The target is a transcriptional regulator from Collinsella.

Target sequence: MAFTETLKAVMDAKNLRSVDITSDEITAPYLSRLLKGKVKEPTWQKALVIINSLDMTVDEFCDLEAKLNAKHDSTTQDKEE

Starting antibody Fv (chains H: and L:, each numbered sequentially; target residues take no prefix): VH: QVQLQESGPGLVAPSQSLSITCTVSGFSLTSNFINWVRQPPGKGLEWLGMIFKKSFGFYNSALKSRLSISKDNSKSQVFLKMNSLHTDDTARYYCAREHTSGLLYWGQGTTVTVSS VL: DIVLTQSPASLSASVGETVTITCRASGNIGDRLAWYQQKQGKSPQLLVYYTDKLADGVPSRFSGSGSGTQYSLKINSLQPDDFGSYYCQHSYIIVTFGGGTKLEIK

Predicted starting complex, target first:
């Protein structure tokens, strides 16, 4: 899933461990299942808690997610006139 | 047309700080990922870091303690600052705009020499 | 961090030959590998992204391939303009470049 891929990428890039993400709302068992791909998509409320624990805004996370999922995008240059 | 241009100090003494400005045109800085890459004379490319929202970005872990990258969207400028310079920091410094899965647009680079 | 090992470090070839440059990653990089050409005194230019997709304007004699930890750039029918340095690059969030391959005319 795009969310999980982005989450793993940010954790790796920031050297974050699962313990840095877990909370009352994001339990260790839940996070383990999410990272293993056994949860396809978190609920909106859980996603917001996770993104905040990464010290990111939703816009920052979404822009990064779009970047990481752009493997089929063209490199067509911006229009030249 | 998309353009990036680096401007830096040229010569800097060891232990001082380096500041380089990347001025962009032909695209909005607010919606694009800007990367910094350097190349020592006769050597390969080394990624320094990137910025994409206001002050948010990621850095080369080996250099993180000495680097900061920032931008001013209203001036279309991205800034690289590196503290505690060594002679090994002598290099050509590039800014580049990320497009999808690659660095498609590069500036011409600016050479910085760190020497007594 | 991912380390990219390019080989060979330098390569001599004649116009019209076909050459292959390899890039080995220290871990699986999920096909997120790009190739750049850099001519003497110039900025790098993107050739291939996401393993096998050609950037716009790149001649079809260039092709990329690979998966997992092993990747290659192939240049068919070398032209005089193809001589220079080539770099592989992994880009997930953290960006890593290979050490480079210098392609020289024989």
């Amino acid at each position: 899933m795009a969310f999980t891929e982005t989450l793993k990428a940010v954790m790796d890039a920031k050297n974050l461990r699962s313990v840095d993400i877990t909370s009352d709302e994001i339990t260790a068992p839940y996070l383990s299942r999410l990272l293993k791909g056994k949860v396809k998509e978190p609920t909106w409320q859980k996603a917001l808690v996770i993104i905040n624990s990464l010290d990111m805004t939703v816009d920052e996370f979404c822009d990064l997610e779009a970047k990481l999922n752009a493997k089929h995008d063209s490199t067509t240059q911006d229009k030249e006139e | 047309q998309v353009q990036l241009q680096e401007s830096g100090p040229g010569l800097v003494a060891p232990s001082q700080s380096l500041s380089i400005t990347c001025t962009v045109s032909g695209f909005s800085l607010t919606s694009n990922f800007i990367n910094w890459v350097r190349q020592p004379p006769g050597k390969g490319l080394e990624w320094l870091g990137m910025i994409f929202k206001k002050s948010f970005g990621f850095y080369n872990s080996a250099l993180k303690s000495r680097l900061s990258i920032s931008k001013d969207n209203s001036k279309s400028q991205v800034f690289l600052k590196m503290n505690s310079l060594h002679t090994d920091d002598t290099a050509r410094y590039y800014c580049a705009r990320e497009h999808t899965s690659g660095l498609l647009y590069w500036g011409q680079g600016t050479t910085v020499t760190v020497s007594s | 961090d991912i380390v990219l090992t390019q080989s060979p470090a330098s390569l001599s070839a004649s116009v019209g030959e076909t050459v292959t440059i390899t890039c080995r990653a220290s871990g699986n990089i999920g096909d997120r590998l790009a190739w750049y050409q850099q001519k003497q005194g110039k900025s790098p230019q993107l050739l291939v992204y996401y393993t096998d997709k050609l950037a716009d304007g790149v001649p079809s004699r260039f092709s990329g391939s690979g998966s997992g930890t092993q990747y290659s750039l192939k240049i068919n029918s070398l032209q005089p303009d193809d001589f220079g340095s080539y770099y592989c690059q992994h880009s997930y969030i953290i960006v890593t470049f290979g050490g480079g391959t210098k392609l020289e005319i024989k």

All structures and binding outcomes here are computed predictions, not measurements.

## Mutant 1: H:56 and L:94

The predicted affinity conferred by F to D at position H:56 and I to Y at position L:94 trails that of the starting design, our first reference. H:F56 rests against M56 and E60, and L:I94 against A13, but the mutant cannot be placed reliably. Aspartate may repel E60, or tyrosine may crowd A13.

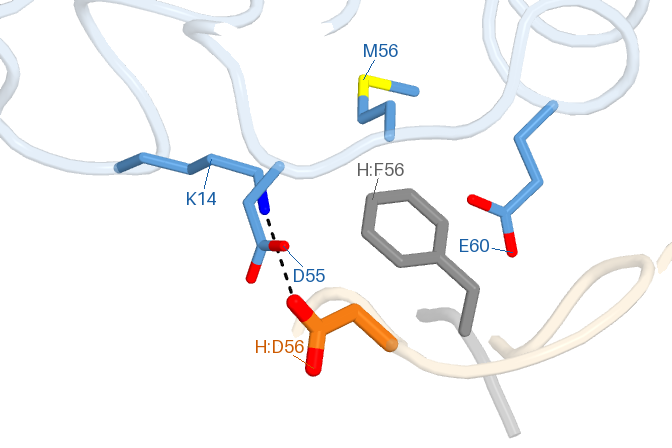
F to D at position H:56 near M56 and E60, with the old side chain gray, the new orange and target residues blue. Here and below, any dashes link polar atoms that lie close in one sampled model; some don't hold up in repeat predictions, and the text doesn't count them.

## Mutant 2: H:105 and L:32

With Y to K at position H:105 and R to G at position L:32, modelled affinity comes out far behind the reference. H:Y105 contacts Q77 and the D78 backbone, while L:R32 forms a salt bridge with E5 and hydrogen-bonds to the L68 backbone. Glycine can do neither of arginine's jobs, though no dependable structure emerges to apportion the loss.

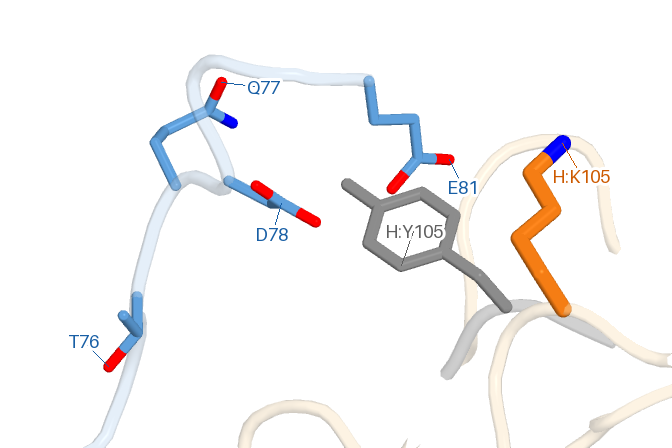
Y to K at position H:105, beside Q77 and D78.

## Mutant 3: H:100 and L:50

With T to H at position H:100 and Y to E at position L:50, predicted affinity decreases. H:T100 touches A70 and bonds to the S74 backbone. Histidine instead lies along D73 to T76, adding hydrogen bonds, and L:E50 reaches K71 where tyrosine had no steady partner. Meanwhile H:F52 and H:K53 leave E60, so gains on the target's loop may come at a cost on its helix.

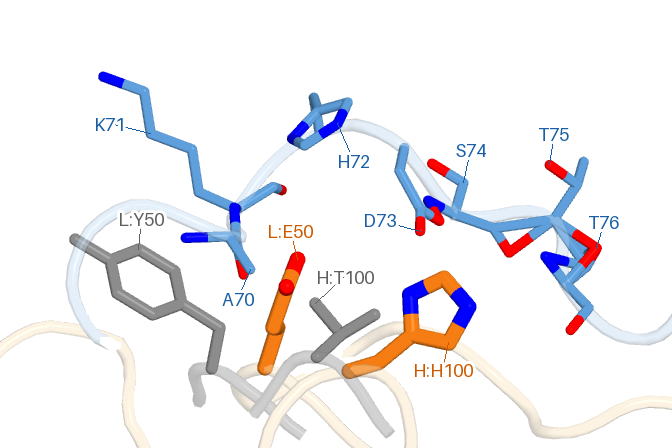
T to H at position H:100 and Y to E at position L:50, with A70 through T76.

## Mutant 4: H:98 and H:99

Carrying E to R at position H:98 and H to R at position H:99, this mutant greatly underperforms the reference in computed binding. H:E98 pairs with K67, and H:H99 leans on T75. The new arrangement is uncertain, but two arginines probably turn attraction to K67 into repulsion.

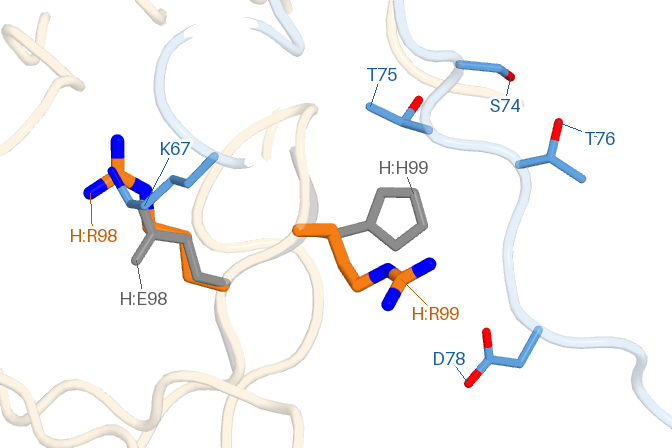
E to R at position H:98 and H to R at position H:99, overlaid on the reference pose near K67 and T75.

## Mutant 5: H:27 and L:32

If F to H at position H:27 and R to M at position L:32 are introduced, binding is expected to weaken sharply. H:F27 has no steady target contact, and the mutant docks inconclusively. Methionine lacks the charge that pairs with E5, although a disturbed CDR-H1 could also contribute.

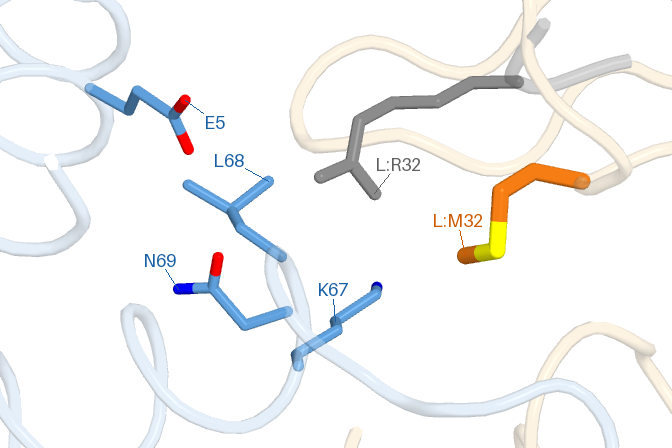
R to M at position L:32, near E5 and L68.

## Mutant 6: H:33 and H:99

The sequence containing F to Q at position H:33 and H to S at position H:99 is predicted to bind more loosely. H:F33 covers L64 and K67, and H:H99 meets T75. No clear binding mode emerges, but polar glutamine seems a poor substitute for a ring against leucine and lysine's hydrocarbon stem.

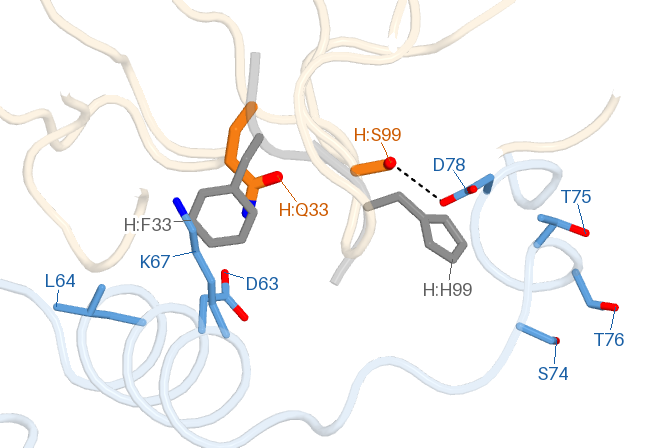
F to Q at position H:33 and H to S at position H:99, with L64, K67 and T75.

## Mutant 7: H:58 and H:101

The computed affinity conferred by F to Y at position H:58 and S to Y at position H:101 trails the reference by a wide margin. H:F58 sits among A13, K14 and L64, whereas H:S101 lacks a consistent partner. With the mutant's placement unresolved, a buried hydroxyl and excess bulk in CDR-H3 are both plausible causes.

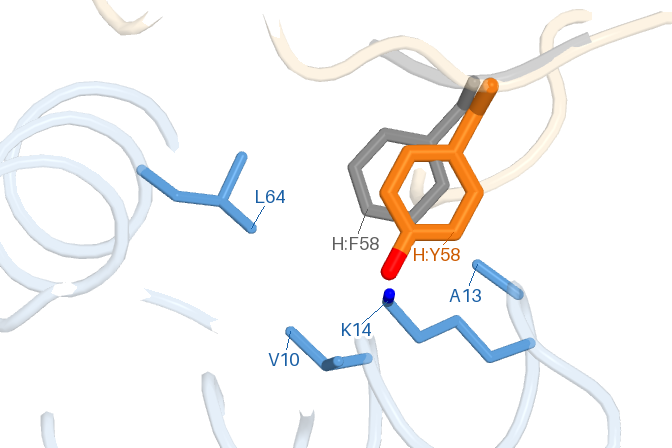
F to Y at position H:58, overlaid on the reference pose beside A13, K14 and L64.

## Mutant 8: L:32

With R to D at position L:32 alone, predicted affinity comes out behind the reference. No trustworthy complex results, but the single change shows that this position matters. A short acid presumably repels E5, and it cannot donate arginine's hydrogen bond to L68.

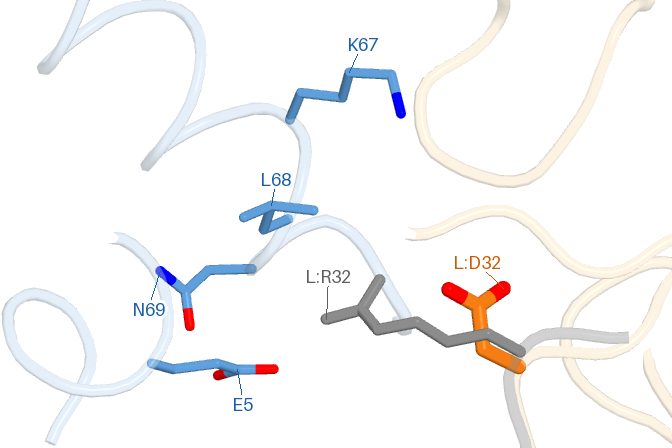
R to D at position L:32, overlaid on the reference pose near E5 and L68.

## Mutant 9: H:105

With Y to H at position H:105, modelled affinity increases, and this mutant becomes the reference. Histidine gives up tyrosine's contacts with Q77 and D78 and finds no lasting replacement. Elsewhere H:F52 gains L64, and L:D56 loses its bond to the T76 backbone. These contacts do not readily explain the improvement.

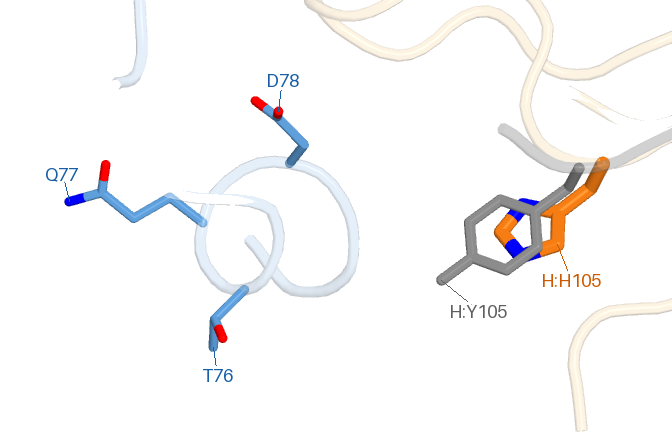
Y to H at position H:105, with T76, Q77 and D78.

## Mutant 10: L:32 and L:93

Combining R to D at position L:32 with I to V at position L:93 gives predicted binding that falls far short of the new reference. L:I93 nestles among A9, V10, A13 and L64; valine's contacts cannot be established. The charge reversal is already unfavorable alone, so valine's share is unclear.

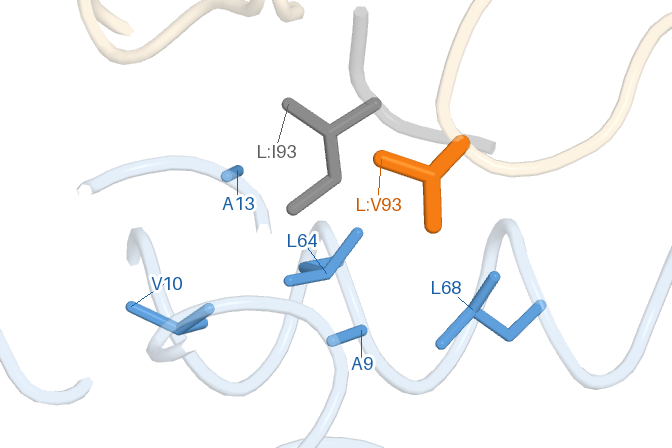
I to V at position L:93, among A9, V10, A13 and L64.

## Mutant 11: H:53 and L:91

If K to G at position H:53 and S to N at position L:91 are introduced, binding is predicted to improve, and both carry forward. H:K53 contacts D59 and E60 and forms a salt bridge with D63. Glycine only grazes E60, but the backbones of H:K54 and H:S55 now hydrogen-bond to that glutamate, and H:F52 gains M56. Glycine may let CDR-H2 settle closer, though credit belongs to the pair. L:N91, like the serine, just brushes K67.

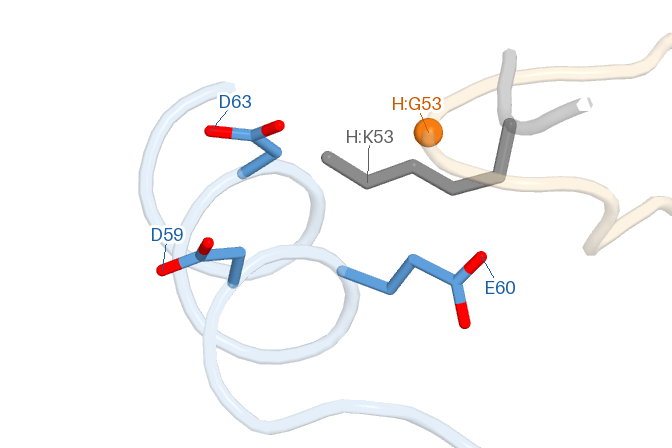
K to G at position H:53, beside D59, E60 and D63.

## Mutant 12: H:56 and H:99

The sequence containing F to A at position H:56 and H to T at position H:99 is modelled to bind about as tightly, so the reference stands. Alanine loses the ring's packing against K14, D55 and M56 but keeps the backbone bond to E60. Threonine sheds only marginal contacts. The pose shifts, and new contacts with V10, H72 and D73 may compensate.

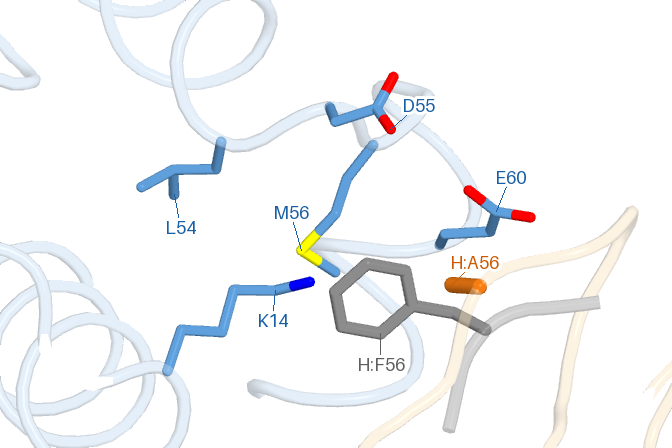
F to A at position H:56, with K14, D55, M56 and E60.

## Mutant 13: H:57 and L:93

The predicted affinity conferred by G to T at position H:57 and I to V at position L:93 exceeds that of the reference, and both are kept. H:T57 preserves glycine's backbone bond to K14, and L:V93 touches A9, L64 and L68, as isoleucine does in the reference. The contacts leave the gain unexplained; threonine might stiffen the loop, or valine fit more comfortably.

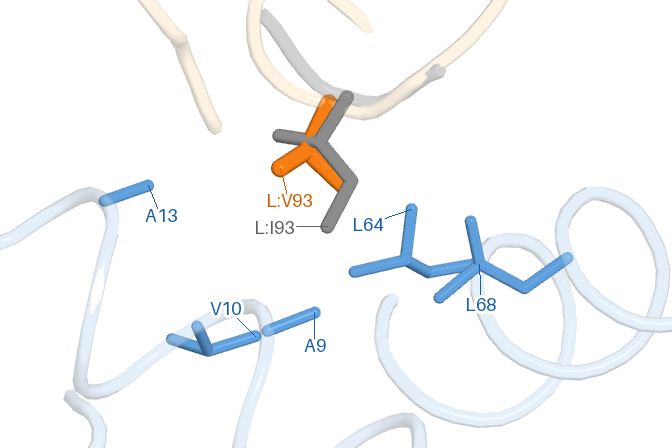
I to V at position L:93, with A9, L64 and L68.

## Mutant 14: L:49 and L:56

With Y to T at position L:49 and D to G at position L:56, computed affinity comes out about even, and neither is adopted. L:Y49 lies along D73 to T75, and L:D56 hydrogen-bonds to T75. Neither replacement holds a contact, suggesting that these loop interactions contribute little.

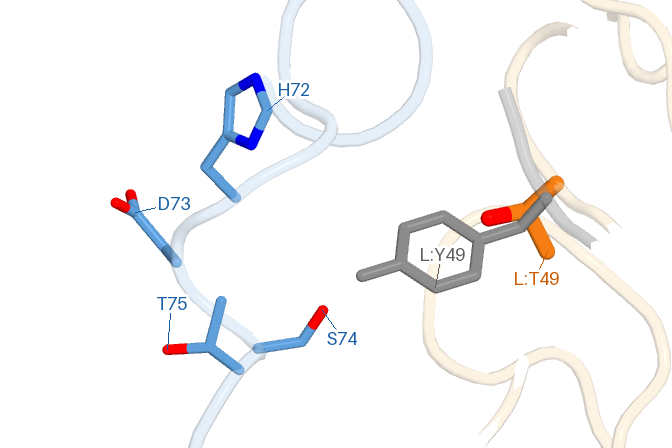
Y to T at position L:49, alongside H72 through T75.

## Mutant 15: H:101 and L:50

With S to H at position H:101 and Y to F at position L:50, predicted affinity is roughly maintained, and the reference stays. Histidine trades serine's bond to S74 for one to the A70 backbone, while phenylalanine keeps K71 but loses A70. The exchanges may cancel.

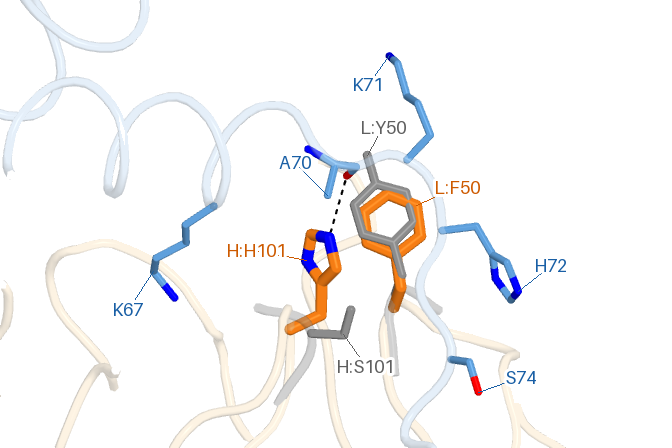
S to H at position H:101 and Y to F at position L:50, near A70, K71 and S74.

## What the predictions favor

The best design is mutant 13, predicted to bind far better than the start. It carries K to G at position H:53, G to T at position H:57, Y to H at position H:105, S to N at position L:91 and I to V at position L:93.

Final sequence: VH: QVQLQESGPGLVAPSQSLSITCTVSGFSLTSNFINWVRQPPGKGLEWLGMIFGKSFTFYNSALKSRLSISKDNSKSQVFLKMNSLHTDDTARYYCAREHTSGLLHWGQGTTVTVSS VL: DIVLTQSPASLSASVGETVTITCRASGNIGDRLAWYQQKQGKSPQLLVYYTDKLADGVPSRFSGSGSGTQYSLKINSLQPDDFGSYYCQHNYVIVTFGGGTKLEIK

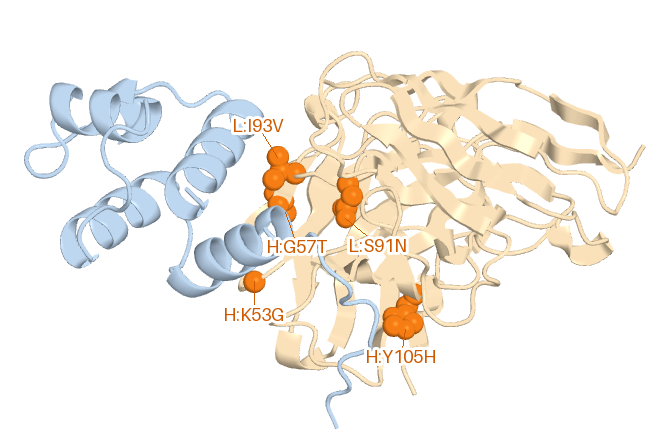
The final complex, target pale blue and binder pale orange, with side chains that differ from the start as orange spheres.

The predictions favor hydrophobic cover for the helical surface around A9, A13, L64 and L68, supplied by rings at H:33, H:52, H:58 and L:92 and aliphatic side chains at L:93 and L:94. They also favor complementary charges: arginine at L:32 for E5 and, on evidence from a paired change only, glutamate at H:98 for K67. CDR-H2 appears best served by backbone hydrogen bonds to E60 and K14, with glycine at H:53 and threonine at H:57.

Contacts with the loop from A70 onward look more negotiable, and histidine is preferred to tyrosine at H:105 despite touching less. The changes to avoid are removing or reversing the charges facing E5 and K67 and, more tentatively, placing an acid at H:56 or polar groups on the hydrophobic patch.